# Design review: a minibinder against a carboxymuconolactone decarboxylase-like domain

The starting design was a 63-residue, three-helix minibinder modelled against a carboxymuconolactone decarboxylase-like domain-containing protein.

Target sequence: MSTFNVPKREEVSSNNQAFFDNLEKAVGFVPNLFATYAHSENALGNYLSLSNAKTSLKAKEKEVVNLAVSEVNNCIYCLSAHTAIGKMNGFTDDQILELRAGRASFDDKLDALARLSRNITEKRGATDQNILDNFFEAGWTKENLIDTIVLVGDKTISNYLHRTTQVPVDFPIAKSLEAVEA

Starting design: SIEEKLEEAEEVYENLKKLIKDPDFMSGEQALKVFDAFEKEFQKFLDGDYNDIALDNFPSNLG

Co-folded model of the target and the binder:
Amino acid sequence: MSTFNVPKREEVSSNNQAFFDNLEKAVGFVPNLFATYAHSENALGNYLSLSNAKTSLKAKEKEVVNLAVSEVNNCIYCLSAHTAIGKMNGFTDDQILELRAGRASFDDKLDALARLSRNITEKRGATDQNILDNFFEAGWTKENLIDTIVLVGDKTISNYLHRTTQVPVDFPIAKSLEAVEA
Amino acid sequence: SIEEKLEEAEEVYENLKKLIKDPDFMSGEQALKVFDAFEKEFQKFLDGDYNDIALDNFPSNLG
Repeated sequence: MSTFNVPKREEVSSNNQAFFDNLEKAVGFVPNLFATYAHSENALGNYLSLSNAKTSLKAKEKEVVNLAVSEVNNCIYCLSAHTAIGKMNGFTDDQILELRAGRASFDDKLDALARLSRNITEKRGATDQNILDNFFEAGWTKENLIDTIVLVGDKTISNYLHRTTQVPVDFPIAKSLEAVEA
Repeated sequence: SIEEKLEEAEEVYENLKKLIKDPDFMSGEQALKVFDAFEKEFQKFLDGDYNDIALDNFPSNLG
């Protein structure tokens, strides 16, 4: 059975080495999943360009989308990473479990975003009209909708990369929703 | 705006200081690396160096 390795800096192109160096500077290490993109000459740079692009979503709002999408796509890597990132952005452990379930009982506007993000992902874009209507009624704009769809796509790329390659998770493993509901 | 970015960075910094002590957040070694990297980039921002892309992308560069 083939096994994907996490590339080391010396194993990637000079272009990818520069991205590795920037990631090391930014967050203190190169997360395994980002390193995995560097098996391709251009995938890491193209992904970071998309992921770092300007958006109408604030950092906290991005984590709502990221957690909901990653739960639907069952990506343990991204759930683990975005649990840590969500806590850095001020979400509690209980709030993160709600967001992963596509809900936010603690904030009506984030609840609409979480429900929409889950629905878009589950339905592969065939979004339920009542959920979309609720998103706008909660105060989100058309610009926010488009940026949410972009982020759903962005996170799905990472979800698929991990689901396919199974590289080691270098964050504390996210708990299953079932295990914590007891 | 620069003021909004500063406000977000300050919130992350305060949260990260608390999270370093949380064994469920990250391993102690990894958490210190993340904290050190963030503190260096945040200090550049406080010193008026607004051209550093690394702070703009934190913490999204974790995942």

All structures and binding outcomes here were predicted, and none was measured.

The binder's first helix set Asn15, Leu16 and Leu19 against target Met88. The following loop reached target Phe171, and the second helix lay along target Val27 to Phe29. In the third helix, binder Leu62 bridged target Val27, Phe29, Ile85 and Met88, while the backbone of the terminal Gly63 hydrogen-bonded to target His82 and Lys155. Every swap was made in the binder, and each variant was built on and compared with the incumbent, the best design at that point.

## 1. p.Pro59Phe

Binder Pro59, in the third helix, rested against target Ile85 and Met88. The p.Pro59Phe variant showed greatly improved predicted binding and became the incumbent. Phenylalanine kept those contacts and added target Ala59 and Asn89, while binder Asn61 gained a hydrogen bond to target Asn52. The larger ring probably covered surface that proline could not reach.

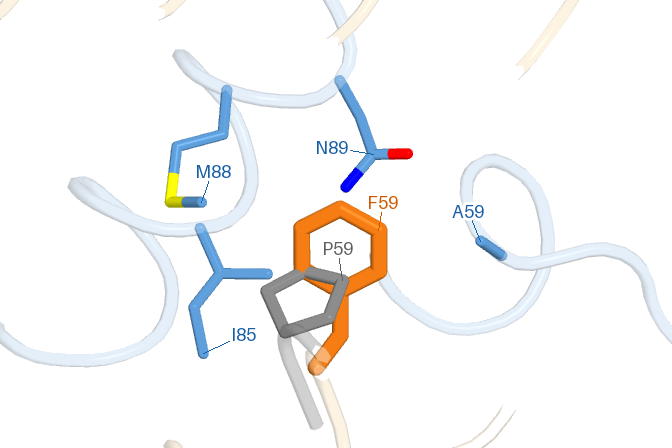
The p.Pro59Phe swap, with the old side chain in gray, the new one in orange, and target Ala59, Ile85, Met88 and Asn89 in blue. These views use one predicted model apiece and draw its polar contacts as dashes; the text counts only contacts that most of the models share.

## 2. p.Ala37Met

Binder Ala37, in the second helix, touched target Val27. Following p.Ala37Met, predicted binding was essentially unaltered, and the incumbent stayed. Methionine also reached target Ala26, but binder Phe58 lost its contact there, so the gain and loss may have cancelled.

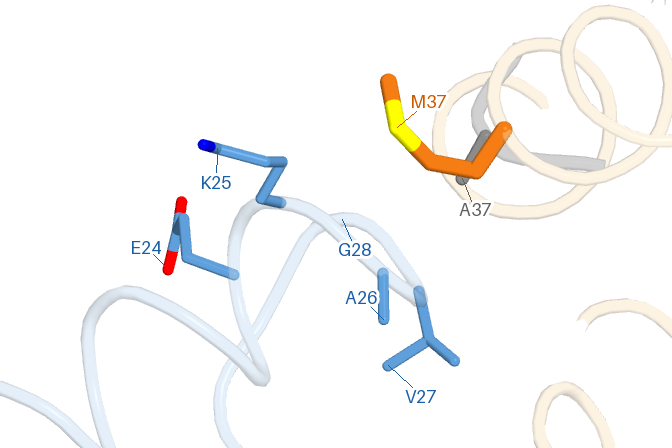
The p.Ala37Met swap beside target Glu24 to Gly28.

## 3. p.Glu8Gln

In the incumbent, binder Glu8 of the first helix formed a salt bridge with target Lys58. The p.Glu8Gln swap was predicted to be neutral for binding and was not kept. Glutamine made no lasting contact with the target. The bridge evidently contributed little, as is common when water competes for charged groups.

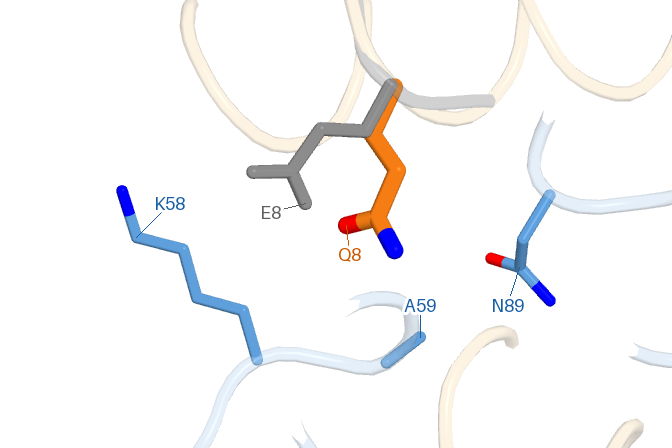
The p.Glu8Gln swap with target Lys58, Ala59 and Asn89.

## 4. p.Phe59Leu, p.Ser60Asn and p.Asn61Phe

In the third helix, binder Phe59 spanned target Ala59, Ile85, Met88 and Asn89, and binder Ser60 grazed target Phe34, Ser51 and Asn52. Binder Asn61 met target Leu23 and Ala26 and hydrogen-bonded to Asn52. Placed in the incumbent, these swaps shifted predicted binding very unfavorably and were dropped.

Leu59 held no steady contact, Asn60 touched target Asn52, and Phe61 lay among target Val27, Pro31, Phe34 and Ile85. Binder Leu62 lost target Val27 and Phe29. The new ring may have crowded Leu62, compounding the loss at position 59, although no swap was isolated.

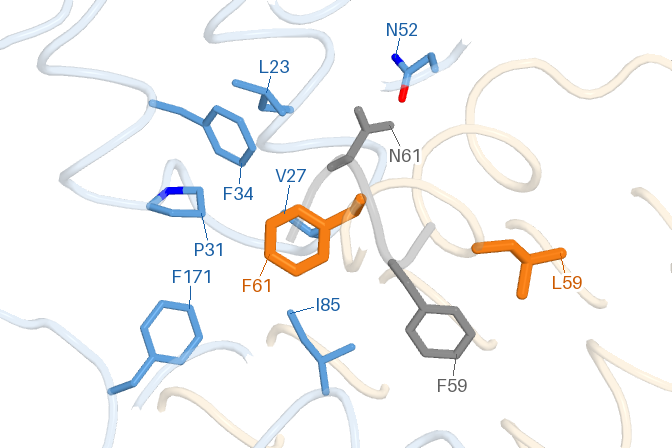
The p.Asn61Phe and p.Phe59Leu swaps among target Val27, Pro31, Phe34, Asn52 and Ile85.

## 5. p.Phe59Arg, p.Ser60Tyr and p.Gly63Met

Binder Phe59 covered the patch around target Ile85, binder Ser60 skimmed target Asn52 and its neighbours, and the backbone of binder Gly63 bonded to target His82 and Lys155. The combined variant showed greatly reduced predicted binding and was set aside.

Arg59, Tyr60 and Met63 only brushed target Ala59, Lys62 and Ile85, respectively. A charged side chain probably suited the largely nonpolar patch poorly, but the lost terminal hydrogen bonds or the added bulk could also have been responsible.

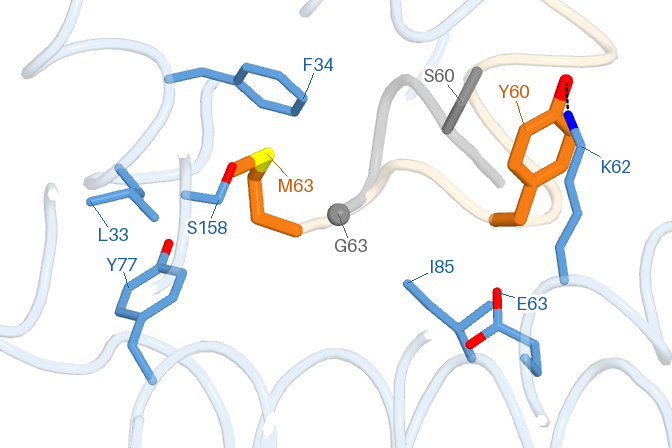
The p.Gly63Met and p.Ser60Tyr swaps near target Phe34, Lys62, Tyr77 and Ile85.

## 6. p.Ser27Val

Binder Ser27, in the loop after the first helix, had no persistent target contact. Following p.Ser27Val, predicted binding was enhanced, and this variant became the incumbent. Valine settled against target Phe171 and Pro172. Binder Met26 also gained target Phe29, and binder Val34 gained target Met88. A compact nonpolar group likely matched the phenylalanine and proline rings better than a hydroxyl did.

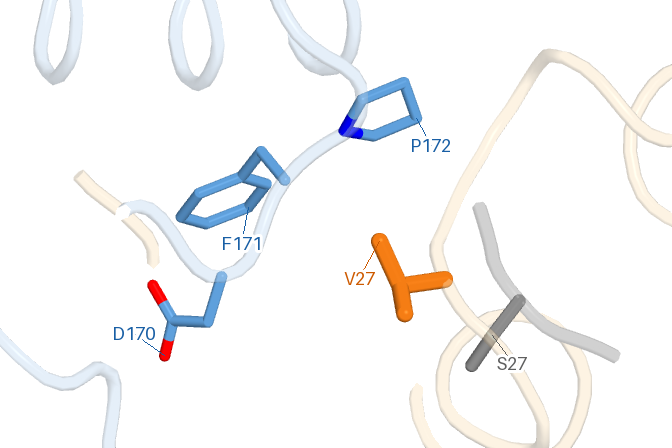
The p.Ser27Val swap beside target Asp170, Phe171 and Pro172.

## 7. p.Leu16Val

Binder Leu16, in the first helix, leaned on target Met88. The p.Leu16Val swap was predicted to be strongly unfavorable for binding and was discarded. Valine still touched Met88, but binder Asn15 no longer nestled against it, and the binder's loop lost contacts with target Phe29 and Phe171. Valine is shorter and less suited to helices, so it may have disturbed how helix and loop sat together.

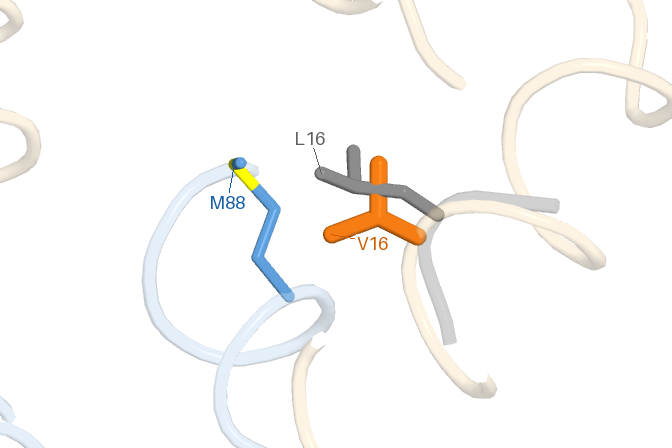
The p.Leu16Val swap next to target Met88.

## 8. p.Lys44Val, p.Ser60Asn and p.Gly63Ala

Binder Lys44, in the second helix, had no stable target contact. Binder Ser60 now hydrogen-bonded to target Asn52, while binder Gly63 only grazed target Phe34, His82, Ile85 and Lys155. Introduced into the incumbent, the swaps shifted predicted binding unfavorably, and the variant was dropped.

Asn60 hydrogen-bonded to target Asn52, Lys62 and the Ser51 backbone, and Ala63 met target His82, while binder Val34 lost target Met88. These mostly added contacts did not readily explain the decline.

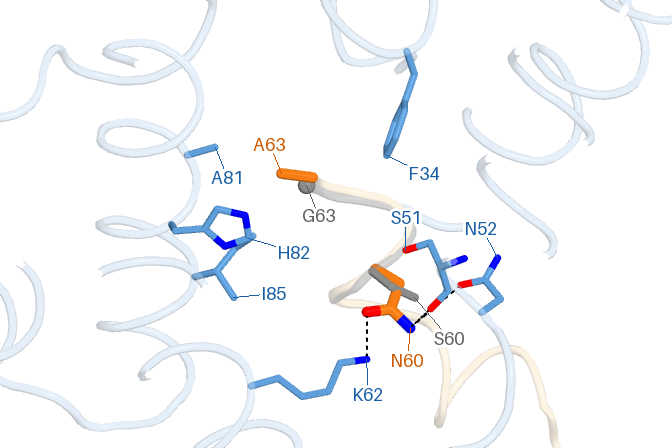
The p.Ser60Asn and p.Gly63Ala swaps with target Ser51, Asn52, Lys62 and His82.

## 9. p.Leu19Gln, p.Phe25Tyr and p.Ala37Val

Binder Leu19 of the first helix contacted target Lys87 and Met88, Phe25 of the binder's loop contacted target Ala84 and Met88, and binder Ala37 touched target Val27. This variant showed much weaker predicted binding, and the incumbent stood.

Gln19 hydrogen-bonded to the backbone of target Lys87 but left Met88, as did binder Val34. Tyr25 exchanged target Ala84 for Lys87, and Val37 added target Ala26. More polar surroundings for target Met88 were a plausible cause, though the swaps could not be separated.

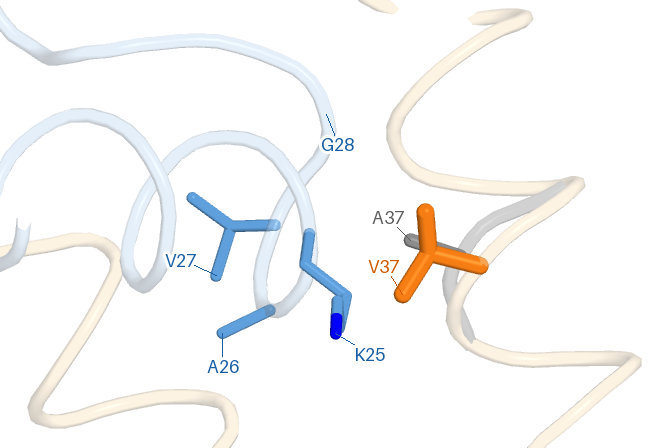
The p.Ala37Val swap beside target Lys25 to Gly28.

## 10. p.Gln30Trp

Binder Gln30, in the second helix, lay against target Phe29 and hydrogen-bonded to the backbone of target Asp170. Following p.Gln30Trp, predicted binding was reduced, so the swap was not kept. Tryptophan touched target Phe29, Ala84, Met88, Phe171 and Pro172 but lacked the hydrogen bond. Binder Met26 and Val27 both lost target Phe171, and Met26 also lost target Phe29, suggesting that the bulky ring displaced useful neighbours.

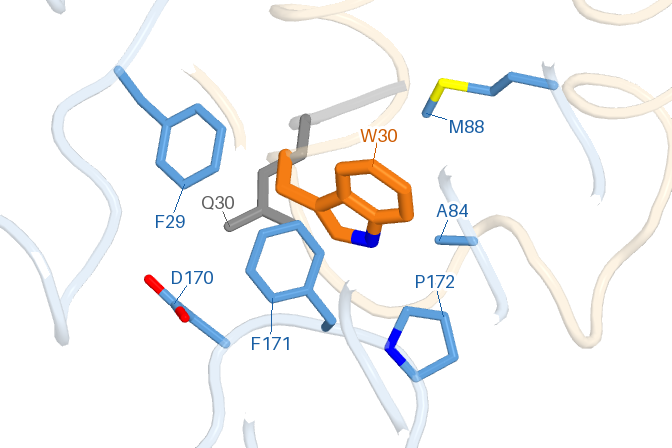
The p.Gln30Trp swap among target Phe29, Ala84, Met88 and Asp170 to Pro172.

## 11. p.Gln30Asn, p.Ile53Glu and p.Gly63Ala

Binder Gln30 engaged target Phe29 and Asp170, Ile53 in the binder's third helix had no regular target partner, and binder Gly63 lay loosely near target His82. Together the swaps were predicted to be favorable for binding, and all passed into the incumbent.

Asn30 kept target Phe29 without the Asp170 bond, Glu53 stayed unengaged, and Ala63 rested on target His82. That contact may have helped, as may a charge in place of a possibly exposed isoleucine. No swap could be credited alone, and p.Gly63Ala had also been part of the unfavorable variant 8.

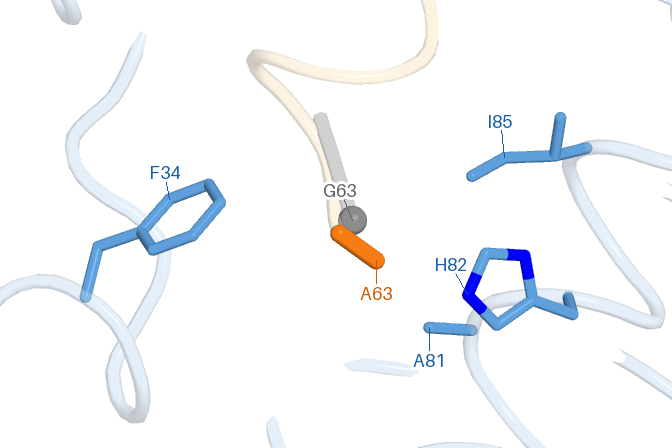
The p.Gly63Ala swap with target Phe34, Ala81, His82 and Ile85.

## 12. p.Phe58Met, p.Phe59Val and p.Asn61Ile

In the third helix, binder Phe58 touched target Val27, binder Phe59 covered the patch around target Ile85, and binder Asn61 engaged target Leu23 and Asn52. Placed in the incumbent, these swaps moved predicted binding sharply downward and were rejected.

Met58 found no lasting contact, Val59 only grazed target Ala59, and Ile61 moved to target Ala26 and Val27. Binder Leu62 lost target Phe29, and binder Ala63 lost target His82. Removing the rings and the hydrogen bond together probably loosened this helix.

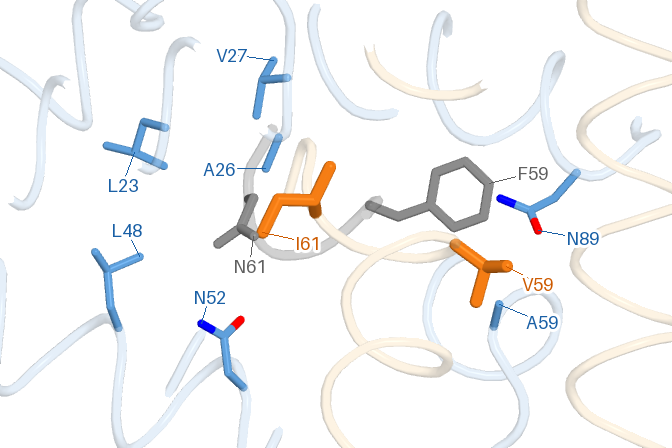
The p.Asn61Ile and p.Phe59Val swaps near target Leu23, Ala26, Val27, Asn52 and Ala59.

## 13. p.Asp24Leu, p.Lys33Met and p.Asn61Gly

Asp24 in the binder's loop brushed target Lys87 and Pro172, and Lys33 in its second helix lay over target Gly28. Binder Asn61 touched target Leu23 and bonded to Asn52. The variant showed greatly reduced predicted binding and was not retained.

It could not be placed reliably on the target, so contacts offered no explanation. Glycine may have destabilized the third helix besides removing the side-chain hydrogen bond, but the other swaps could have contributed.

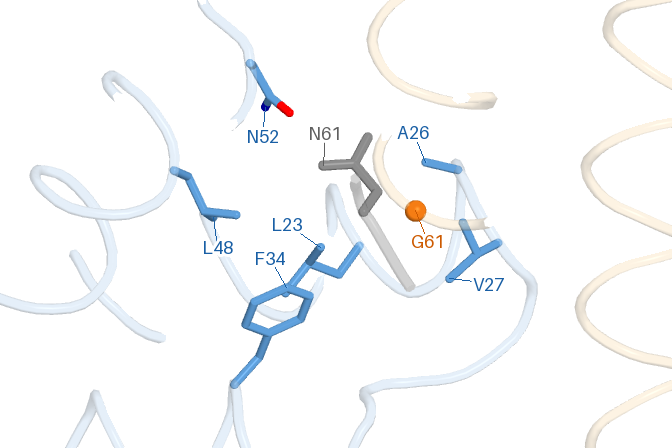
The p.Asn61Gly swap, with the variant laid onto the earlier design's pose, near target Leu23, Ala26, Val27 and Asn52.

## 14. p.Glu11Asp

Binder Glu11, in the first helix, made only glancing contact with target Lys60, Asn89 and Gly90. Following p.Glu11Asp, predicted binding was about the same, and the incumbent remained. The shorter aspartate held no steady contact, suggesting that this edge of the interface mattered little.

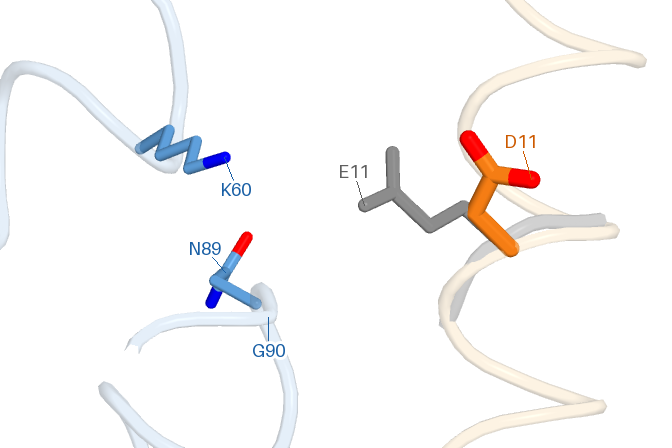
The p.Glu11Asp swap beside target Lys60, Asn89 and Gly90.

## 15. p.Leu62Tyr

Binder Leu62, late in the third helix, sat among target Val27, Phe29, Ile85 and Met88. The p.Leu62Tyr swap was predicted to be strongly unfavorable for binding and was dropped. Tyrosine retained only Met88. Binder Phe58 lost target Val27, and binder Phe59 lost target Ile85 and Asn89. The pocket probably could not accommodate a larger ring with a polar tip, forcing the helix aside.

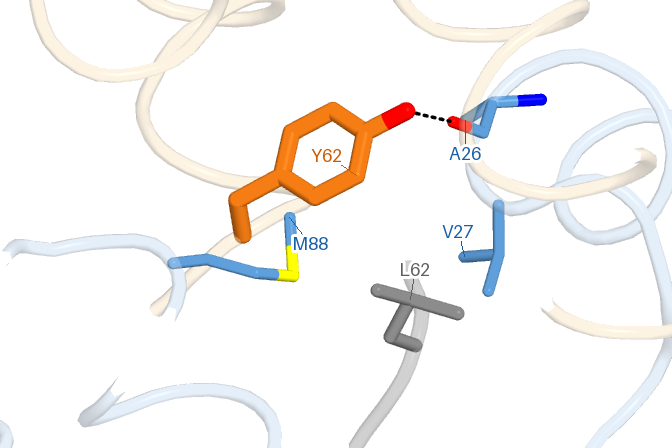
The p.Leu62Tyr swap, with the old binder laid onto the new pose, near target Ala26, Val27 and Met88.

## The final design and what the target wants

The best design was variant 11, carrying p.Ser27Val, p.Gln30Asn, p.Ile53Glu, p.Pro59Phe and p.Gly63Ala. Its predicted binding was far better than that of the starting design, and its interface was modelled with confidence.

Final design: SIEEKLEEAEEVYENLKKLIKDPDFMVGENALKVFDAFEKEFQKFLDGDYNDEALDNFFSNLA

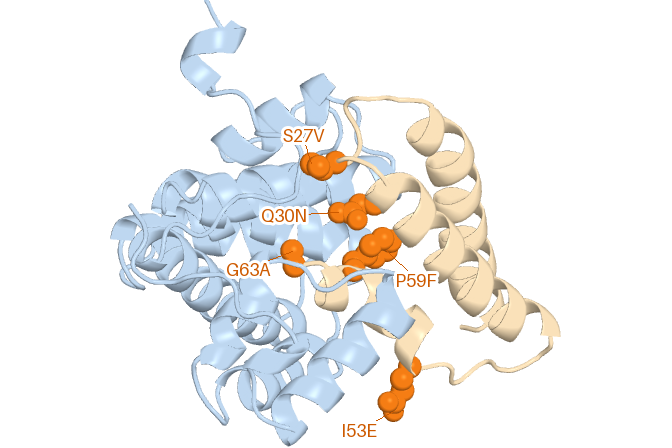
The final complex, with the target in pale blue, the binder in pale orange, and side chains that differ from the start as orange spheres.

The predictions favored closely fitted nonpolar cover over target Val27, Phe29, Ile85 and Met88. Single swaps gave the clearest support for an aromatic phenylalanine at binder position 59, leucines at 16 and 62, and a compact valine at 27 facing target Phe171 and Pro172. Combined swaps suggested, less firmly, keeping binder Leu19, Phe25 and Phe58 nonpolar and retaining binder Asn61 as a hydrogen-bond partner for target Asn52. Binder Asn30, Glu53 and Ala63 were favored only as a set, and the single swaps at 8, 11 and 37 made little difference.

The predictions disfavored tryptophan at binder position 30, tyrosine at 62, valine at 16, and every combination that removed Phe59 or Asn61. Extra contacts from one side chain tended not to help when its neighbours lost theirs.